Interviewer: The target is an anti-sigma factor antagonist from Streptosporangiaceae, with this sequence: MTVLAPAPSGGADVLTVATVHLTGEIDVFTSHALRRRLMRALPAGAGLLIVDLSAVSFCDASGLAVLVGIQRRARPRGVALTLKAPRPLMTTLLRVTGLDRVLTVVP

The starting binder is a nanobody, with this sequence: EVQLVESGGGLVQPGGSLRLSCAASGFTVGDYDMYWVRQAPGKGLEWVSEINGRDGKTKYPQSVRGRFTISRDNAKNTLYLQMNSLRPEDTAVYYCAKDGESYTYGGIRYEILVRGQGTLVTVSS

Backbone model:
Amino acid sequence: MTVLAPAPSGGADVLTVATVHLTGEIDVFTSHALRRRLMRALPAGAGLLIVDLSAVSFCDASGLAVLVGIQRRARPRGVALTLKAPRPLMTTLLRVTGLDRVLTVVP
Amino acid sequence: EVQLVESGGGLVQPGGSLRLSCAASGFTVGDYDMYWVRQAPGKGLEWVSEINGRDGKTKYPQSVRGRFTISRDNAKNTLYLQMNSLRPEDTAVYYCAKDGESYTYGGIRYEILVRGQGTLVTVSS
């Protein structure tokens, strides 16, 4: 299935995109595990971490704090955090908190 | 063998327009999903646009929707980004990227894209 991994010497000309598909509710009870999962998913070098929100039904302040914290951790690595396909409730939450201007959101 | 060369960047005033080009070699642009990404000074990469190789459907984040248009010319094997109503926050190095190989490990989907060296866009009065 997998062809040979790209050689490290060629990494400057490639971008690694990691996609994590989340489901259900993101709240104070699930946020710690979410942070650990996203930290593990961060590419080691320049790239993107895509968090697919299409199956996320609810997110509170603790979930938003995790996403902001991951973006802060990603920046020194040259990794961008991108939120994909949030449902209308999540889109509204990002807008009213102003985080849609801080976090990259895509359909 | 695969190469991507961006051009068309420069200094422009707020409200202005630029058209970026990405000359591709070693593959046919129309056969692959293609992307524009950007990196502002001191910040991480930001996805800016996508064009699907199969059906040509385009996607944009809210930050550029209605202002930026991705397109391609398969005869010239070239990808474009038309940028209108430019703002100072659009200042960045812009890269084009080609869809590549993907795999799944540990429940995480990884995709390796090939990018060019970038072209600098500065939006300043």

Where do they meet?

Designer: Mainly along a target strand. Numbering each chain sequentially, without an antibody scheme, binder residues 109, 111, 113 and 115 form backbone hydrogen bonds with target Thr19, Val17, Leu15 and Asp13, respectively. CDR3 side chains pack alongside, while framework Leu45 rests against target Leu15 and Gly47, and framework Trp47 against target Val106. These structures and all effects on binding are a prediction model's presumably sensible guesses, not measurements.

Interviewer: Each candidate is compared with the baseline, the best design so far. What does the binder substitution p.Tyr103Arg do?

Designer: Tyr103, in CDR3, has no consistent target contact, and computed binding stays about level. Arginine finds no partner either, which probably explains why. Elsewhere, binder Lys59 comes near the similarly charged target Lys84. The baseline stays.

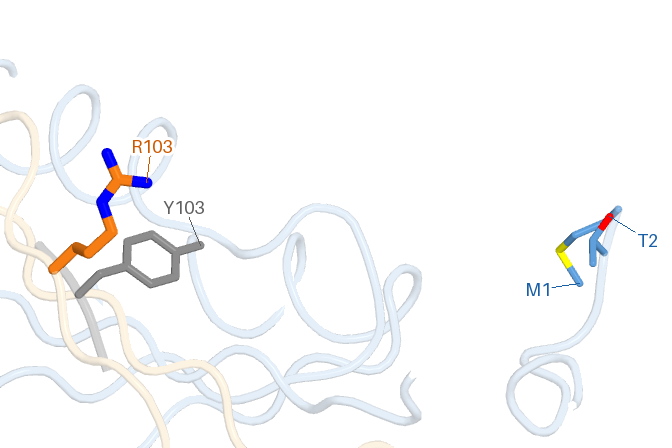
The p.Tyr103Arg substitution, with the old side chain gray, the new one orange, and target Met1 and Thr2 blue. Throughout, dashed lines are the polar contacts of just the one model drawn; only those that persist from model to model count as bonds in the text.

Interviewer: What about p.Arg109Ser?

Designer: Arg109 pairs its backbone with target Thr19. The modelled interface is essentially unchanged, and the substitution is not kept. Serine makes the same hydrogen bond, which apparently needs no long, charged side chain.

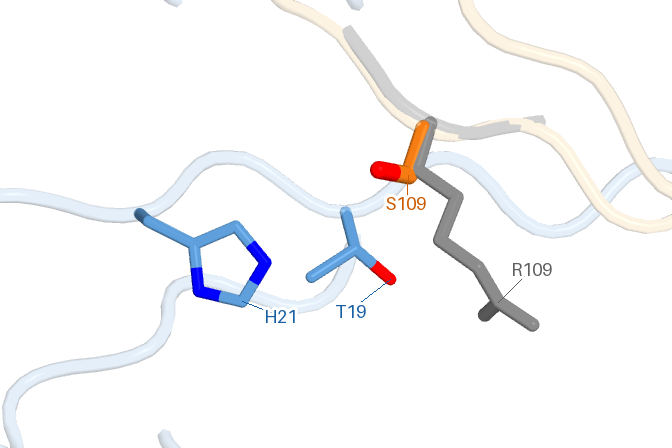
The p.Arg109Ser substitution beside target Thr19 and His21.

Interviewer: And p.Arg109Lys/p.Ile112Met?

Designer: Arg109 bonds to target Thr19, while Ile112 lies against target Val14 and Thr16. This candidate roughly ties in the prediction, so the baseline holds. Lysine preserves the backbone bond and methionine covers the same residues, suggesting that another sizeable hydrophobic side chain can serve at 112.

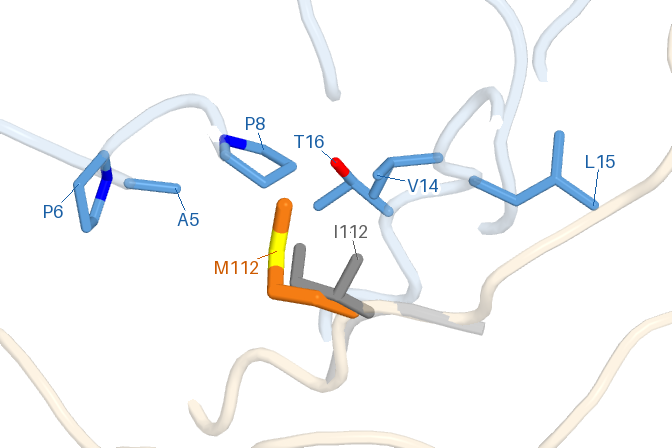
The p.Ile112Met substitution with target Val14, Leu15 and Thr16.

Interviewer: How does p.Ala97Trp/p.Ile108Arg fare?

Designer: Ala97, at the base of CDR3, grazes target Leu15, and Ile108 nestles against target Ala18, Val20 and Ala41. The modelled interface deteriorates sharply, and the pair is dropped. No reliable bound arrangement emerges. Tryptophan may crowd the loop's base, or arginine may bring charge into a nonpolar patch, but their effects cannot be separated.

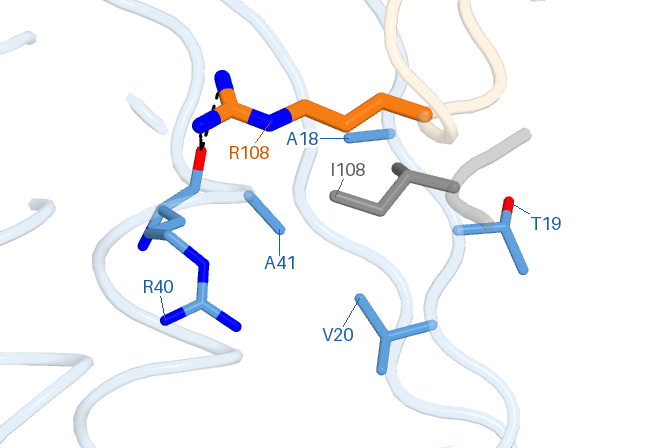
The p.Ile108Arg substitution with target Ala18, Val20 and Ala41.

Interviewer: What happens with p.Ser102Ile/p.Ile112Ala?

Designer: Ser102 in CDR3 has no regular partner, whereas Ile112 covers target Val14 and Thr16. Computed binding goes down, and neither substitution stays. The binder's placement becomes uncertain. Alanine plausibly leaves too little side chain for packing, though isoleucine at 102 could also disturb the loop.

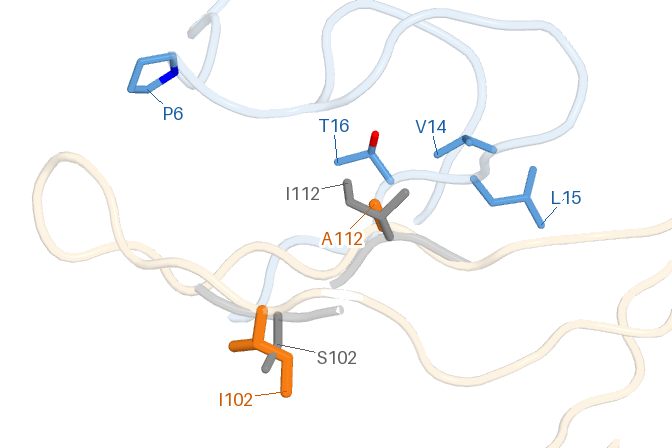
The p.Ser102Ile/p.Ile112Ala substitutions with target Pro6, Val14, Leu15 and Thr16.

Interviewer: And p.Gly107Tyr/p.Leu113Val?

Designer: Gly107 just brushes Arg37 on a target helix. Leu113 bonds to the backbone of target Leu15 and leans on Val17. The candidate underperforms badly in silico and is set aside. Without a trustworthy pose, I can only suggest that tyrosine fits poorly or that the shorter, branched valine gives up packing.

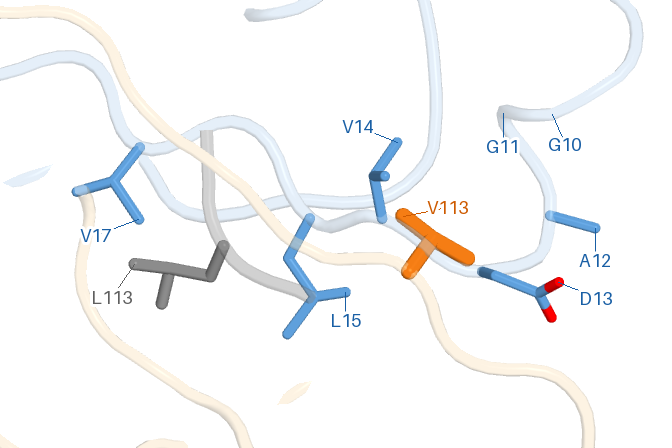
The p.Leu113Val substitution, with the variant overlaid on the earlier design's pose, near target Leu15 and Val17.

Interviewer: What about p.Ala97Lys/p.Tyr110His?

Designer: Ala97 scarcely reaches target Leu15, and Tyr110 rests on target Ala18. This pair comes out far behind in the prediction, leaving the baseline in place. The complex is too uncertain to read contacts from. Burying lysine's charge could be costly, as could replacing tyrosine with a smaller, more polar ring.

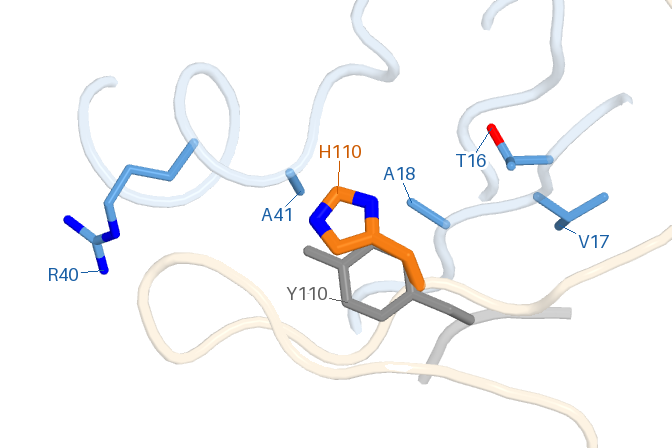
The p.Tyr110His substitution with target Thr16, Ala18 and Arg40.

Interviewer: What does p.Gly107Asp do?

Designer: Glycine makes only glancing contact with target Arg37. With aspartate, the modelled interface improves, and this becomes the baseline. Asp107 forms a salt bridge with Arg37, and that pairing of opposite charges is the likely reason. The gain comes even though binder Lys59 approaches the positive target Lys84.

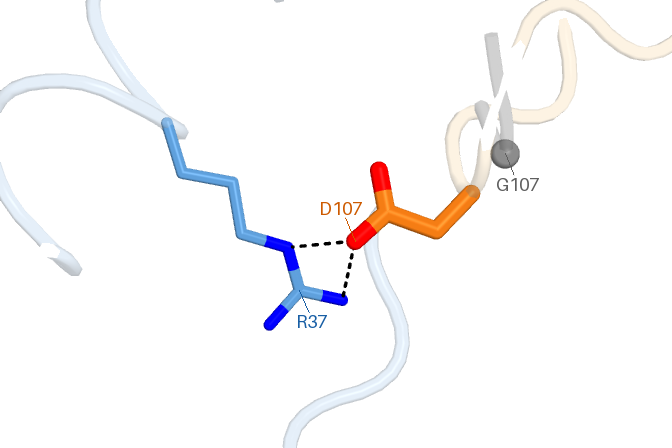
The p.Gly107Asp substitution beside target Arg37.

Interviewer: And p.Asp107Pro/p.Tyr110Thr?

Designer: Asp107 holds that salt bridge, and Tyr110 covers target Ala18. Computed binding goes down steeply, so both are retained. The variant has no dependable pose. Proline removes the charge and constrains the backbone, while threonine removes the aromatic surface, and either could be responsible.

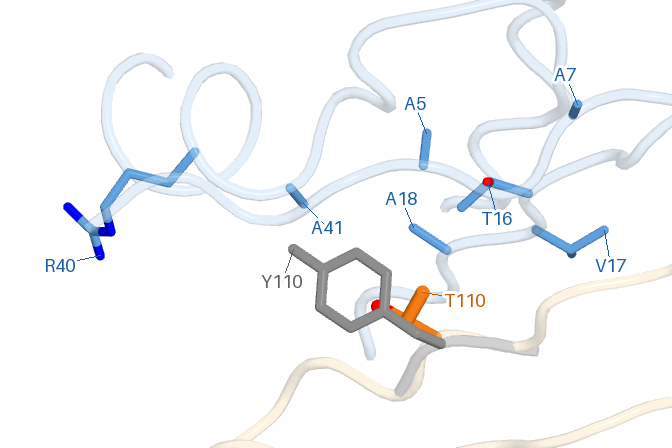
The p.Tyr110Thr substitution with target Thr16, Ala18 and Arg40.

Interviewer: How does p.Glu111Thr/p.Val114Arg compare?

Designer: Glu111 pairs its backbone with target Val17, and Val114 skims target Asp13. The candidate comes out ahead in the prediction, and both substitutions join the baseline. Thr111 keeps the backbone bond, Arg114 lightly touches target Asp13 and Val14, and binder Ile108 regains contact with target Ala18. Threonine may favor the strand shape, and arginine may suit the nearby acid, though no salt bridge appears. Neither can take the credit alone.

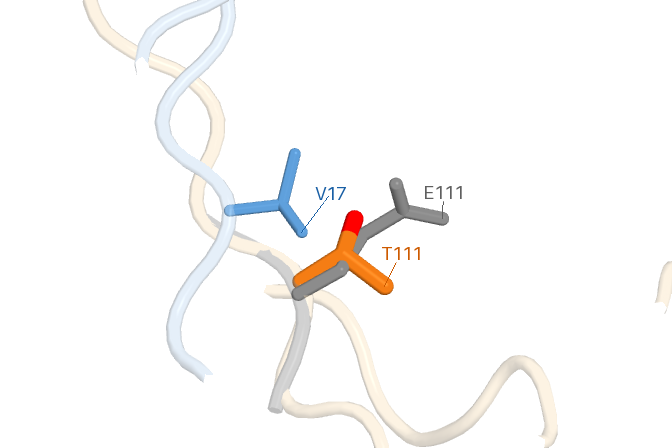
The p.Glu111Thr substitution beside target Val17.

Interviewer: What about p.Arg109Tyr?

Designer: Arg109 still makes its backbone bond with target Thr19. The candidate performs about equally in silico and is not adopted. Tyrosine keeps the bond and adds packing against Thr19, but that extra contact seems to count for little.

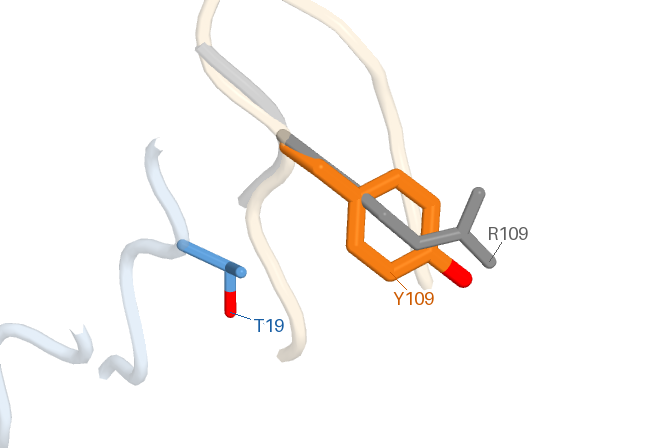
The p.Arg109Tyr substitution beside target Thr19.

Interviewer: And p.Ile112Glu/p.Arg114Val?

Designer: Ile112 sits against target Val14 and Thr16, and Arg114 grazes target Asp13 and Val14. The modelled interface deteriorates, so the baseline stands. Glu112 keeps Val14 but loses Thr16, and Val114 only brushes target Ala12 and Asp13. Reduced packing may matter, as may a more negative loop near Asp13.

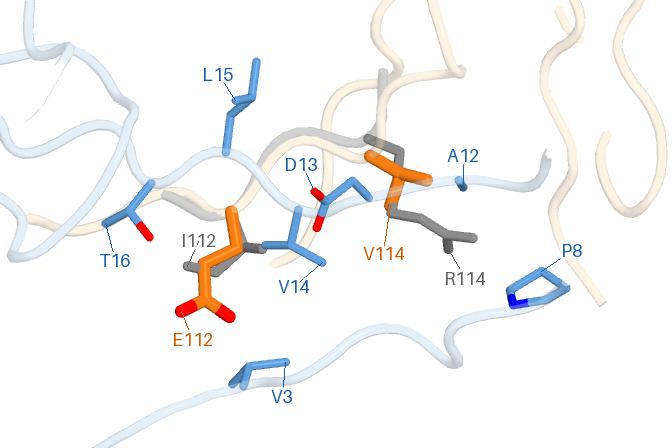
The p.Ile112Glu/p.Arg114Val substitutions with target Ala12, Asp13, Val14 and Thr16.

Interviewer: What happens with p.Lys59Asp/p.Thr111Val?

Designer: Lys59, in CDR2, lies near target Lys84, and Thr111 bonds to target Val17. The pair underperforms in silico and is discarded. Asp59 hardly reaches target Pro107, Val111 keeps the backbone bond, and binder Ile108 loses target Ala18. Removing a like-charge pairing evidently guarantees nothing. Valine also favors strands, so any cost at 111 would presumably involve something else, perhaps the missing hydroxyl.

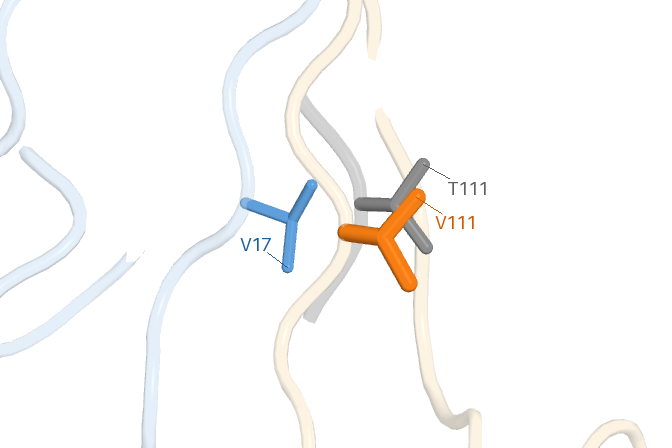
The p.Thr111Val substitution beside target Val17.

Interviewer: And p.Tyr103Phe/p.Ile112Leu?

Designer: In this baseline, Tyr103 hydrogen-bonds to the backbone of target Ala5, and Ile112 meets target Val14 and Thr16. Computed binding hardly moves, and neither substitution is kept. Phe103 has no lasting contact, Leu112 preserves the packing, and binder Tyr105 settles against target Ala5. The lost bond appears dispensable or compensated.

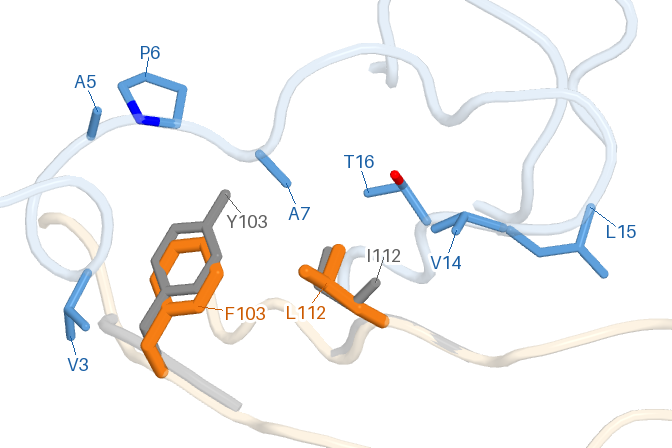
The p.Tyr103Phe/p.Ile112Leu substitutions with target Ala5, Val14 and Thr16.

Interviewer: How about p.Asp107Gly/p.Thr111Glu?

Designer: These restore two starting residues, replacing the aspartate paired with target Arg37 and the threonine bonded to target Val17. The candidate comes out behind in the prediction and is dropped. Gly107 merely skims Arg37, Glu111 retains the backbone bond, and binder Tyr105 picks up target Ala5. Losing the salt bridge probably contributes, given aspartate's earlier effect alone, while the share of position 111 is unclear.

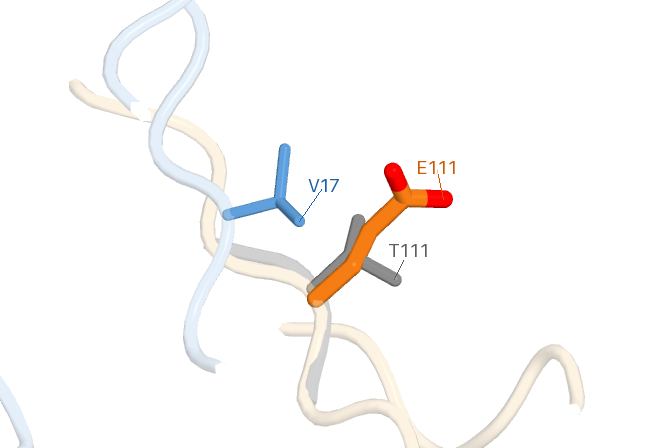
The p.Thr111Glu substitution beside target Val17.

Interviewer: What does p.Arg109Ile/p.Leu113Trp do?

Designer: Arg109 and Leu113 pair their backbones with target Thr19 and Leu15, and Leu113 also touches target Val17. This candidate outperforms the baseline in silico and replaces it. Both bonds persist, and Trp113 spreads across target Leu15, Val17 and Leu48. A broad ring on that hydrophobic patch is a plausible explanation, especially as earlier changes at 109 matter little, but tryptophan is never tested alone.

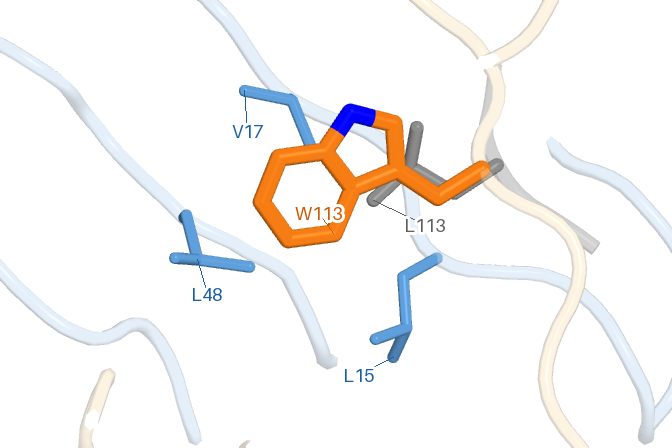
The p.Leu113Trp substitution with target Leu15, Val17 and Leu48.

Interviewer: And p.Tyr105Leu/p.Thr111Tyr?

Designer: Tyr105 now lies against target Met1 and Val3, and Thr111 bonds to target Val17. Computed binding goes down a long way, so the baseline is unchanged. Leu105 has no stable contact, Tyr111 keeps the backbone bond, and binder Trp47 loses its contact with target Leu48. Lost aromatic packing at 105 or added bulk at 111 could each unsettle the fit.

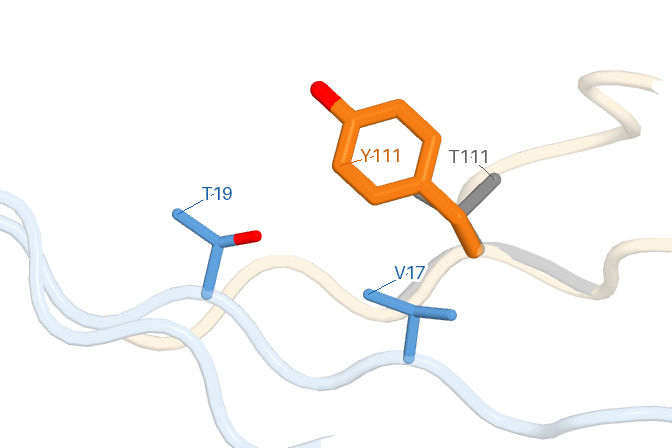
The p.Thr111Tyr substitution beside target Val17 and Thr19.

Interviewer: What about p.Ile108Leu?

Designer: Ile108 spans Val20 on the target strand and Ala41 on the target helix. The modelled interface deteriorates, and isoleucine stays. Leucine reaches Ala41 but loses Val20. Since the two side chains are the same size, the position of the branch probably matters.

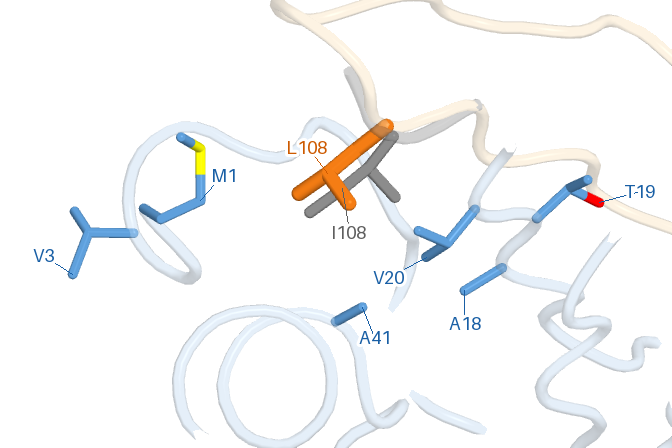
The p.Ile108Leu substitution with target Ala18, Val20 and Ala41.

Interviewer: Which design ranks highest overall?

Designer: The one carrying p.Gly107Asp/p.Arg109Ile/p.Glu111Thr/p.Leu113Trp/p.Val114Arg. It comes out far ahead of the start in the prediction, with moderate confidence in its modelled interface.

Its sequence is: EVQLVESGGGLVQPGGSLRLSCAASGFTVGDYDMYWVRQAPGKGLEWVSEINGRDGKTKYPQSVRGRFTISRDNAKNTLYLQMNSLRPEDTAVYYCAKDGESYTYGDIIYTIWRRGQGTLVTVSS

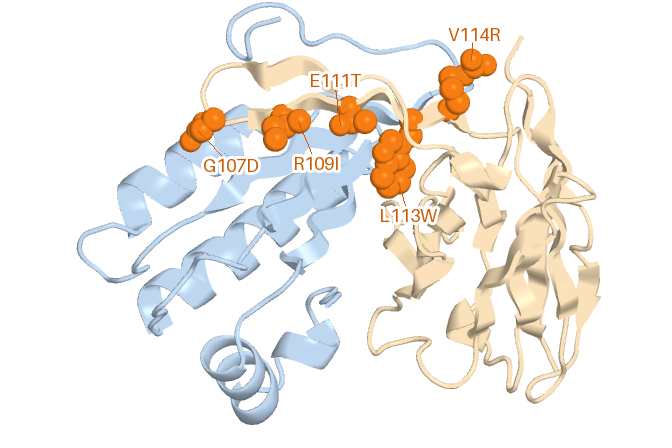
The whole final complex, with the target pale blue, the binder pale orange, and side chains that differ from the start as orange spheres.

Interviewer: So what does this target want from a binder?

Designer: The predictions favor a binder strand running along target residues 13 to 19, with backbone bonds from binder positions 109, 111, 113 and 115. Around it, they favor aspartate at 107 facing target Arg37, and isoleucine at 108 between target Val20 and Ala41. Single substitutions support both.

With less certainty, because the evidence comes from pairs, they favor tryptophan at 113 over target Leu15, Val17 and Leu48, threonine at 111 together with arginine at 114, and tyrosines at 105 and 110. Position 112 accepts isoleucine, leucine or methionine against target Val14 and Thr16, while 109 tolerates widely different side chains. Framework Leu45, Trp47 and Pro61 extend the hydrophobic contact, and binder Lys59 bonds to the backbone of target Pro107 despite the like charge nearby.

The predictions disfavor candidates that put charge at 108 or 112, put bulk at 97, remove the acid at 107, or shrink the packing side chains at 105, 110, 112 or 113. At 108, even a hydrophobic residue of equal size falls short, so shape appears to matter as well as chemistry.